Mutational Analysis of a Minibinder Against a DUF2019 Protein

The target was a DUF2019 domain-containing protein from Butyricimonas virosa.

Target sequence: MRKIKNVDDAIEKFKIAANDNYECSYNGNYRKSNRAYDDLIQIEKYLFENNALDLLKQLYDDSNLWVRLAAAIAMAPFDDENAFNIVKKMTDGEGLYSFSAKRTLLNWDKLNK

Starting binder sequence: MEKFTLKQVKEIAKKAKKFKTSNEKFEYIYEELKKLGLADIFNPPGKLSEERVKALSIVAKVIIQ

In silico complex, binder last:
């Protein structure tokens, strides 16, 4: 990942990394998927250190459902009830997004520790 | 060291094709993957081994047809 320039750039990079972490895993590209996860962790750290992590709430209604799911998971320790409801609504959907959301809910207590 | 083979995953995926809906395919695949210790491959975001990503890609293609 290229160096994060500012908070707005971090949010855009989060969207890319979240999509790549999921999409590349489902496409069989483990190296790109795992790098995208490392990028997500780095971006979350940047946002936290710059007092901007709560801006991930803006992604709760992102059109990309992978971005939405990743944002809710990142916010679970800090915005538990809202993040939980976002993921719970995703379990009503169809396809791979809903299955990932169902698995996320089964492990929800581990995220909120 | 993984305790499964891709051949086992491919056989699960092949059998799952007999189901008509994505939900039915997923339920079958999920229960069979639990027997192999692979139920956690549906837990993004995260890292998976090369073999686990290959297993995920094989079953995901069948789930979405």
């Amino acid at each position: 990942m290229r160096k994060i320039k500012n908070v707005d750039d971090a949010i855009e990079k989060f969207k890319i990394a979240a999509n790549d972490n999921y999409e590349c895993s489902y496409n069989g590209n483990y190296r790109k998927s795992n790098r995208a996860y490392d990028d997500l962790i780095q971006i979350e750290k940047y946002l936290f250190e710059n007092n901007a992590l709560d801006l991930l709430k803006q992604l709760y209604d992102d059109s990309n459902l992978w971005v939405r799911l990743a944002a809710a998971i990142a916010m679970a320790p800090f915005d538990d009830e809202n993040a939980f409801n976002i993921v719970k609504k995703m379990t009503d959907g169809e396809g791979l997004y809903s299955f990932s959301a169902k698995r996320t809910l089964l492990n929800w207590d581990k995220l909120n520790k | 060291m993984e305790k499964f083979t891709l051949k086992q995953v491919k056989e699960i995926a092949k059998k799952a094709k007999k189901f008509k809906t994505s939900n039915e395919k997923f339920e079958y695949i999920y229960e069979e993957l639990k027997k192999l210790g692979l139920a956690d491959i549906f837990n993004p975001p995260g890292k998976l081994s090369e073999e686990r990503v290959k297993a995920l890609s094989i079953v995901a293609k069948v789930i979405i047809q």

All structures and binding outcomes described here were computed predictions, not measurements.

Step 1. The binder received F26I, A39D, P44K and V53Q. F26 in helix 2 had rested on target F99, loop residues A39 and P44 had made backbone hydrogen bonds to target R103 and Y22 respectively, and V53 in helix 3 had covered target S25, G28 and Y30. The combination was predicted to be deleterious. D39 formed a salt bridge with target R103, and K44 and Q53 hydrogen-bonded to target S25, but these bonds may not have repaid the cost of removing polar groups from water. The starting binder remained the parent sequence.

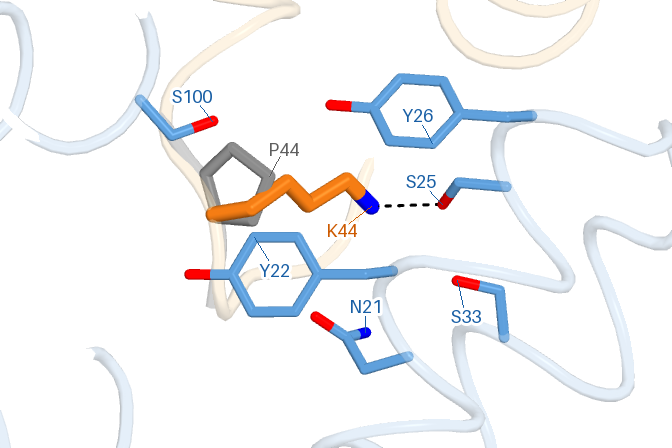
P44K near target Y22 and S25, with the old side chain gray, the new one orange and target residues blue. Each close-up shows one of several predicted models, with close polar atoms joined by dashes; the description keeps to bonds found in a majority of the models.

Step 2. N23I, N43M, L48M and V53K were combined. Binder N23 in helix 2 had grazed target F99 and K102, loop residue N43 had hydrogen-bonded to target R103, the L48 backbone had bonded to target N34, and V53 had lain against target S25, G28 and Y30. The set was expected to reduce affinity greatly. No reliable binding arrangement emerged, so contacts could not explain the result.

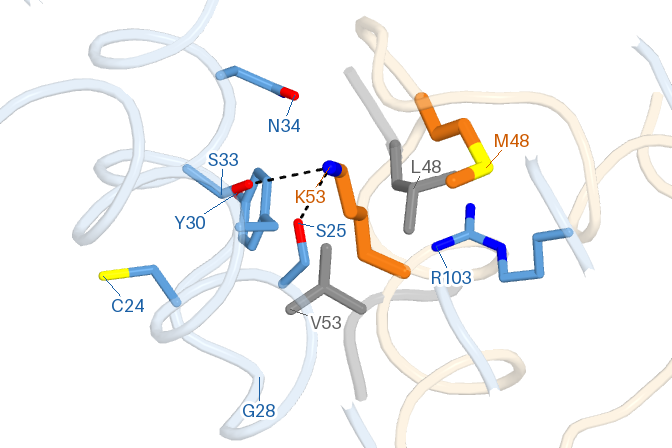
V53K and L48M near target S25, G28, Y30 and N34.

Step 3. A39K and G46S altered two loop residues whose backbones had bonded to target R103 and N21, respectively. The pair was predicted to be deleterious. S46 kept its bond, whereas K39 scarcely reached the arginine. Repulsion between the two positive side chains was a possible cause, although neither mutation was tested alone.

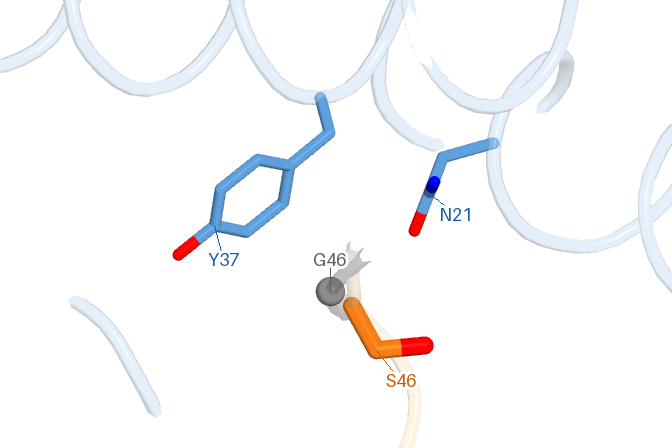
G46S beside target N21 and Y37.

Step 4. P44L replaced the loop proline that had packed against target Y22 and bonded to it through the backbone. The mutation was predicted to be neutral and was not kept. L44 lay against target S25 instead, and binder P45 picked up target L69, apparently an even exchange.

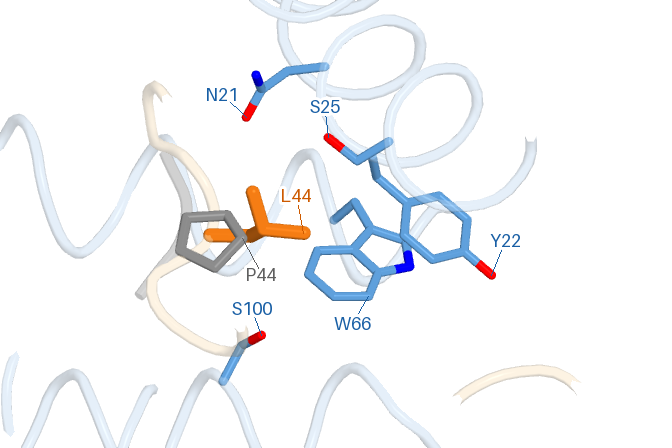
P44L near target Y22, S25 and W66.

Step 5. The same proline, beside target Y22, underwent P44F. This was expected to enhance affinity and entered the parent sequence. The ring contacted target N21, Y22, S25 and W66, while binder S57 gained a hydrogen bond to the backbone of target Y26 and binder K61 settled against that tyrosine. Phenylalanine probably filled this aromatic site more completely than proline or leucine had.

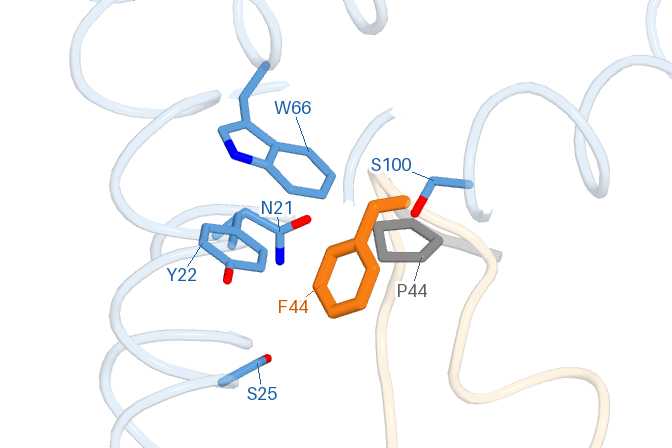
P44F among target N21, Y22, S25 and W66.

Step 6. P45V changed the next loop proline, which had nestled against target Y37, L40 and A70. It was predicted to be strongly deleterious. Valine traded target L40 for I73, and binder F44 lost target N21 and S25. The rigid proline may have shaped the loop so that its neighbor could seat fully.

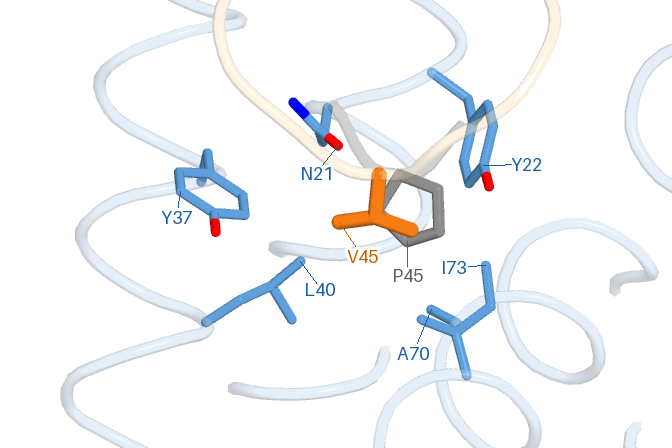
P45V among target Y37, L40, A70 and I73.

Step 7. N23D accompanied V53H, S57P and A60L in helix 3. N23 had skimmed target F99, V53 had covered target S25, G28 and Y30, S57 had bonded to target Y26, and A60 had touched target Y26 and L96. Affinity was expected to fall sharply. H53 hydrogen-bonded to target S25 and N34, but the S57 bond disappeared and binder K61 left target Y26. Proline, lacking an amide hydrogen, may also have disturbed the helix.

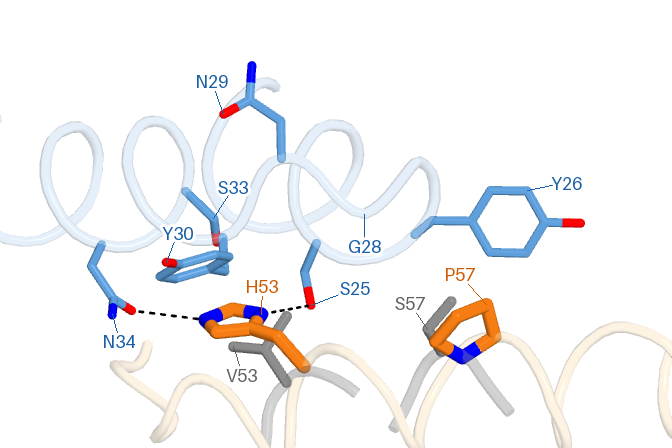
V53H and S57P near target S25, Y26, Y30 and N34.

Step 8. I63L reshaped a helix 3 side chain that had spanned target L96 and F99. The prediction was deleterious. Leucine reached only target L96, suggesting that the branching of the side chain mattered as well as its hydrophobicity.

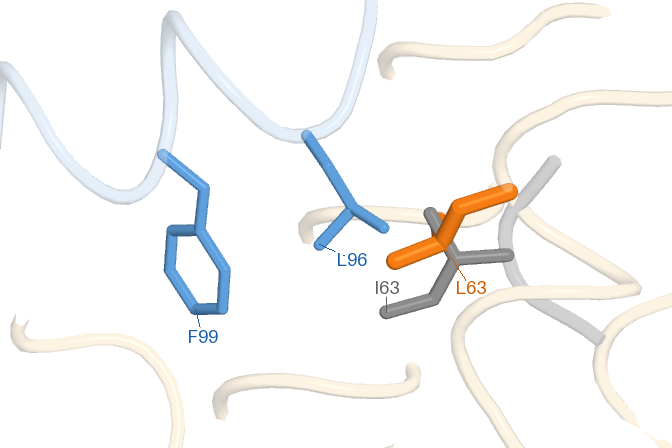
I63L beside target L96 and F99.

Step 9. F44I and A60Y were paired. F44 had contacted target N21, Y22, S25 and W66, and A60 had met target Y26 and L96. The mutations were expected to reduce affinity. I44 exchanged target N21 and S25 for Y26, Y60 found no new partners, and binder S57 and K61 lost target Y26. Either the missing ring at 44 or crowding at 60 could have been responsible.

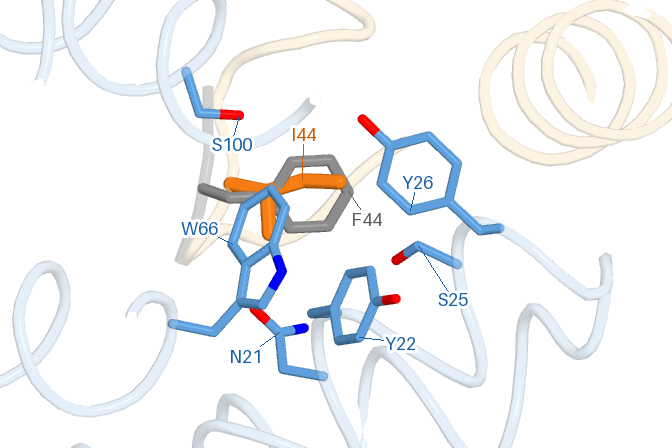
F44I near target Y22, S25, Y26 and W66.

Step 10. A39Y enlarged a loop residue that by then only brushed target R103. It was predicted to be neutral and was set aside. Tyrosine packed against the arginine, but this contact seemed to add little.

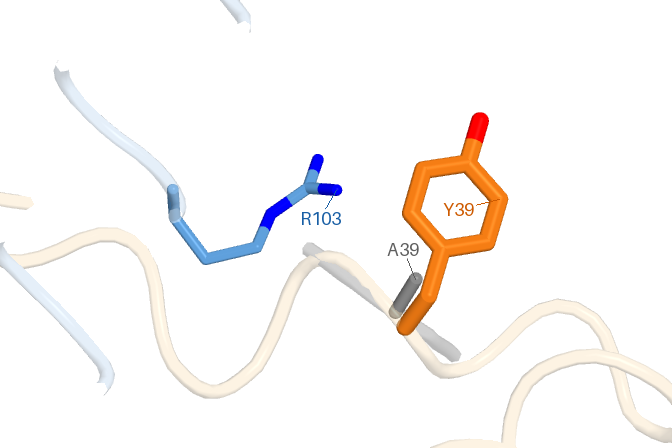
A39Y beside target R103.

Step 11. E50T shortened a helix 3 residue that had leaned on target Y30. This was predicted to be deleterious. Threonine touched the same tyrosine, so the contacts offered no explanation, though its lower helix propensity may have contributed.

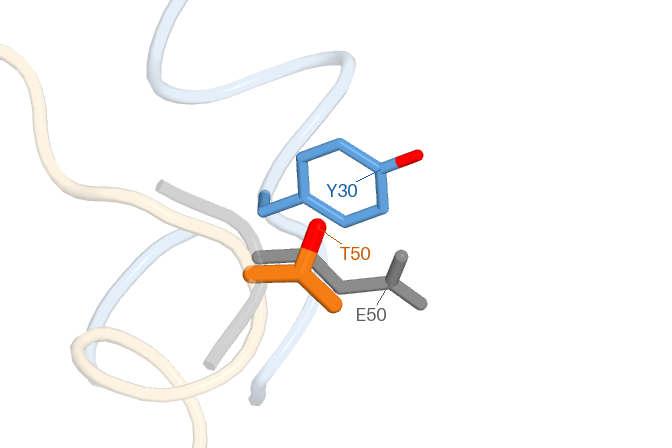
E50T beside target Y30.

Step 12. A39G was combined with G46S in the loop, where A39 had lightly touched target R103 and the G46 backbone had bonded to target N21. The pair was predicted to be beneficial, and both joined the parent sequence. Their own contacts persisted, while binder F42 reached target L96 and the F44 backbone bonded to target S100. Binder F44 and A60 lost target N21 and L96, respectively. Relocating the flexible glycine may have let the loop settle differently. Since G46S also appeared in step 3, it could not be credited alone.

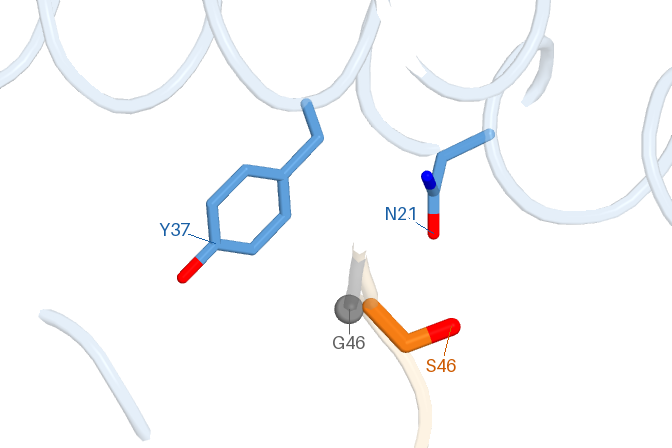
G46S with target N21 and Y37.

Step 13. I64E placed a charge near the end of helix 3, where isoleucine had contacted target Y26 and L96. Predicted affinity was essentially unchanged, and the parent sequence stood. E64 hydrogen-bonded to target Y26 and binder S22 to target E94 and G95, but lost packing on target L96 and S25 perhaps offset these gains.

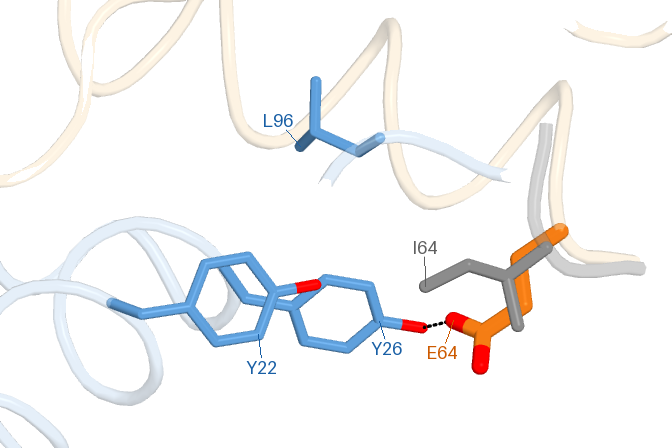
I64E near target Y26 and L96.

Step 14. F44V came with the reversion S46G. F44 had packed against target Y22, S25 and W66 and bonded to target S100, while S46 had bonded to target N21. The result was predicted to be strongly deleterious. G46 preserved its backbone bond, but V44 retained only target Y22 and W66. Valine probably underfilled the site, although the reversion may have shared the blame.

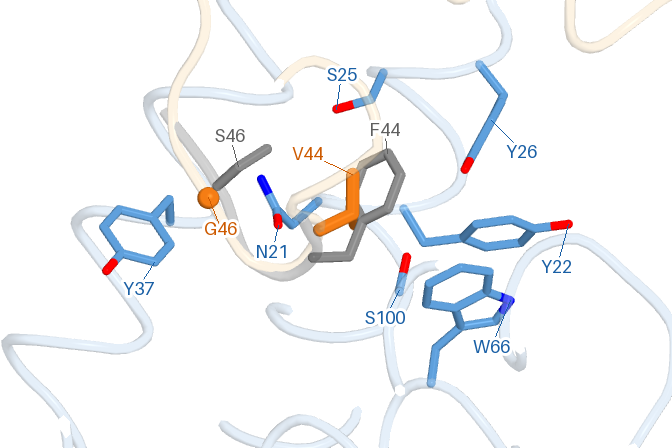
F44V and S46G near target N21, Y22, S25 and W66.

Step 15. N43L replaced the loop amide that had hydrogen-bonded to target R103. The mutation was predicted to be neutral and was not adopted. Leucine lay against the arginine, apparently substituting packing of similar value for the bond.

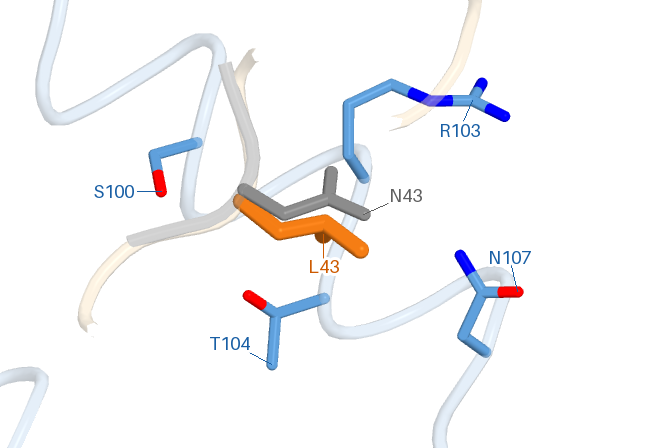
N43L near target R103 and T104.

Step 16. I29L, N43L, E51L and I64E were introduced together. I29 in helix 2 and E51 in helix 3 had lacked stable target contacts, N43 had bonded to target R103, and I64 had touched target Y26 and L96. The set was expected to enhance affinity, and all four entered the parent sequence. L29 reached target F99, L43 and E64 behaved as they had singly, L51 made no lasting contact, and binder N23 hydrogen-bonded to target K102. Because N43L and I64E had each been neutral, the added packing from L29 was a plausible cause, but it was never isolated.

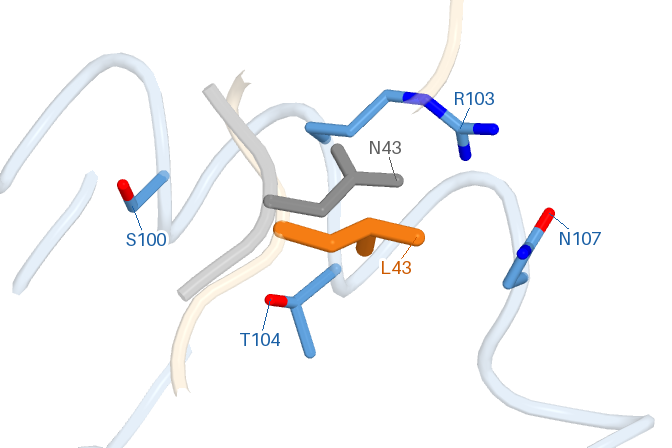
N43L with target S100, R103, T104 and N107.

Step 17. F42S removed a loop ring that had contacted target L96, F99 and R103, at a residue whose backbone bonded to target S100. It was expected to reduce affinity severely. Serine engaged only the arginine, adding a hydrogen bond, while binder F44 lost target W66 and binder S57 and K61 lost target Y26. The ring had probably been a hydrophobic anchor that also positioned other contacts.

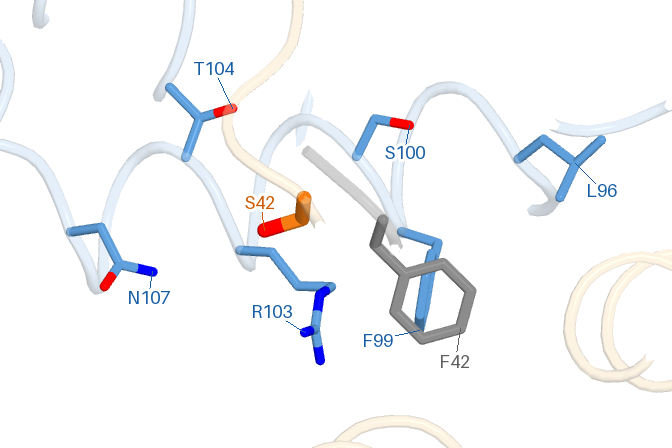
F42S among target L96, F99, S100 and R103.

Step 18. F26Q, L48Q, A60Q and E64L were combined. F26 had covered target F99, K102, R103 and L106, the L48 backbone had bonded to target N34, A60 had met target Y26 and L96, and E64 had bonded to target Y26. The set was predicted to be strongly deleterious. Q48 and Q60 kept the existing contacts, but L64 disengaged, and Q26 shifted to target G95, retaining only F99 of its former target partners. Lost aromatic packing was a likely contributor.

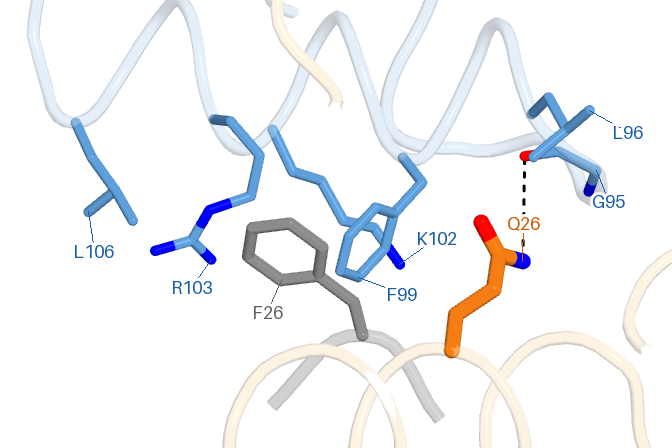
F26Q near target G95, F99, K102, R103 and L106.

The best design was the parent sequence established in step 16, carrying I29L, A39G, N43L, P44F, G46S, E51L and I64E. It was predicted to bind far better than the starting binder.

Final binder sequence: MEKFTLKQVKEIAKKAKKFKTSNEKFEYLYEELKKLGLGDIFLFPSKLSELRVKALSIVAKVIEQ

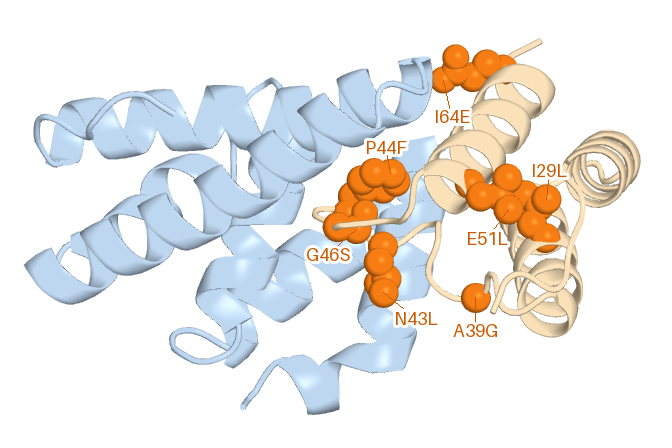
The final complex, with the target pale blue, the binder pale orange and side chains differing from the start as orange spheres.

The predictions favored a binder loop with two aromatic anchors and a proline: F42 against target L96, F99 and R103, F44 against target Y22, S25 and W66, and P45 against target Y37, L40 and A70. Glycine at binder position 39 and serine at 46 were favored as a pair. In helix 3, isoleucine was preferred to leucine at 63, and glutamate to threonine at 50. On weaker evidence from combined mutations, the predictions favored hydrophobic binder residues F26 and L29 on target F99, compact V53 and A60, and a serine at 57 bonding to the backbone of target Y26. Binder positions 43 and 64 accepted either polar or aliphatic side chains.

The predictions argued against shrinking the aromatic anchors or replacing P45 and, less certainly, against bulkier residues at 53 and 60 or proline within helix 3. They gave no sign that a new hydrogen bond could make up for the loss of a well-packed ring.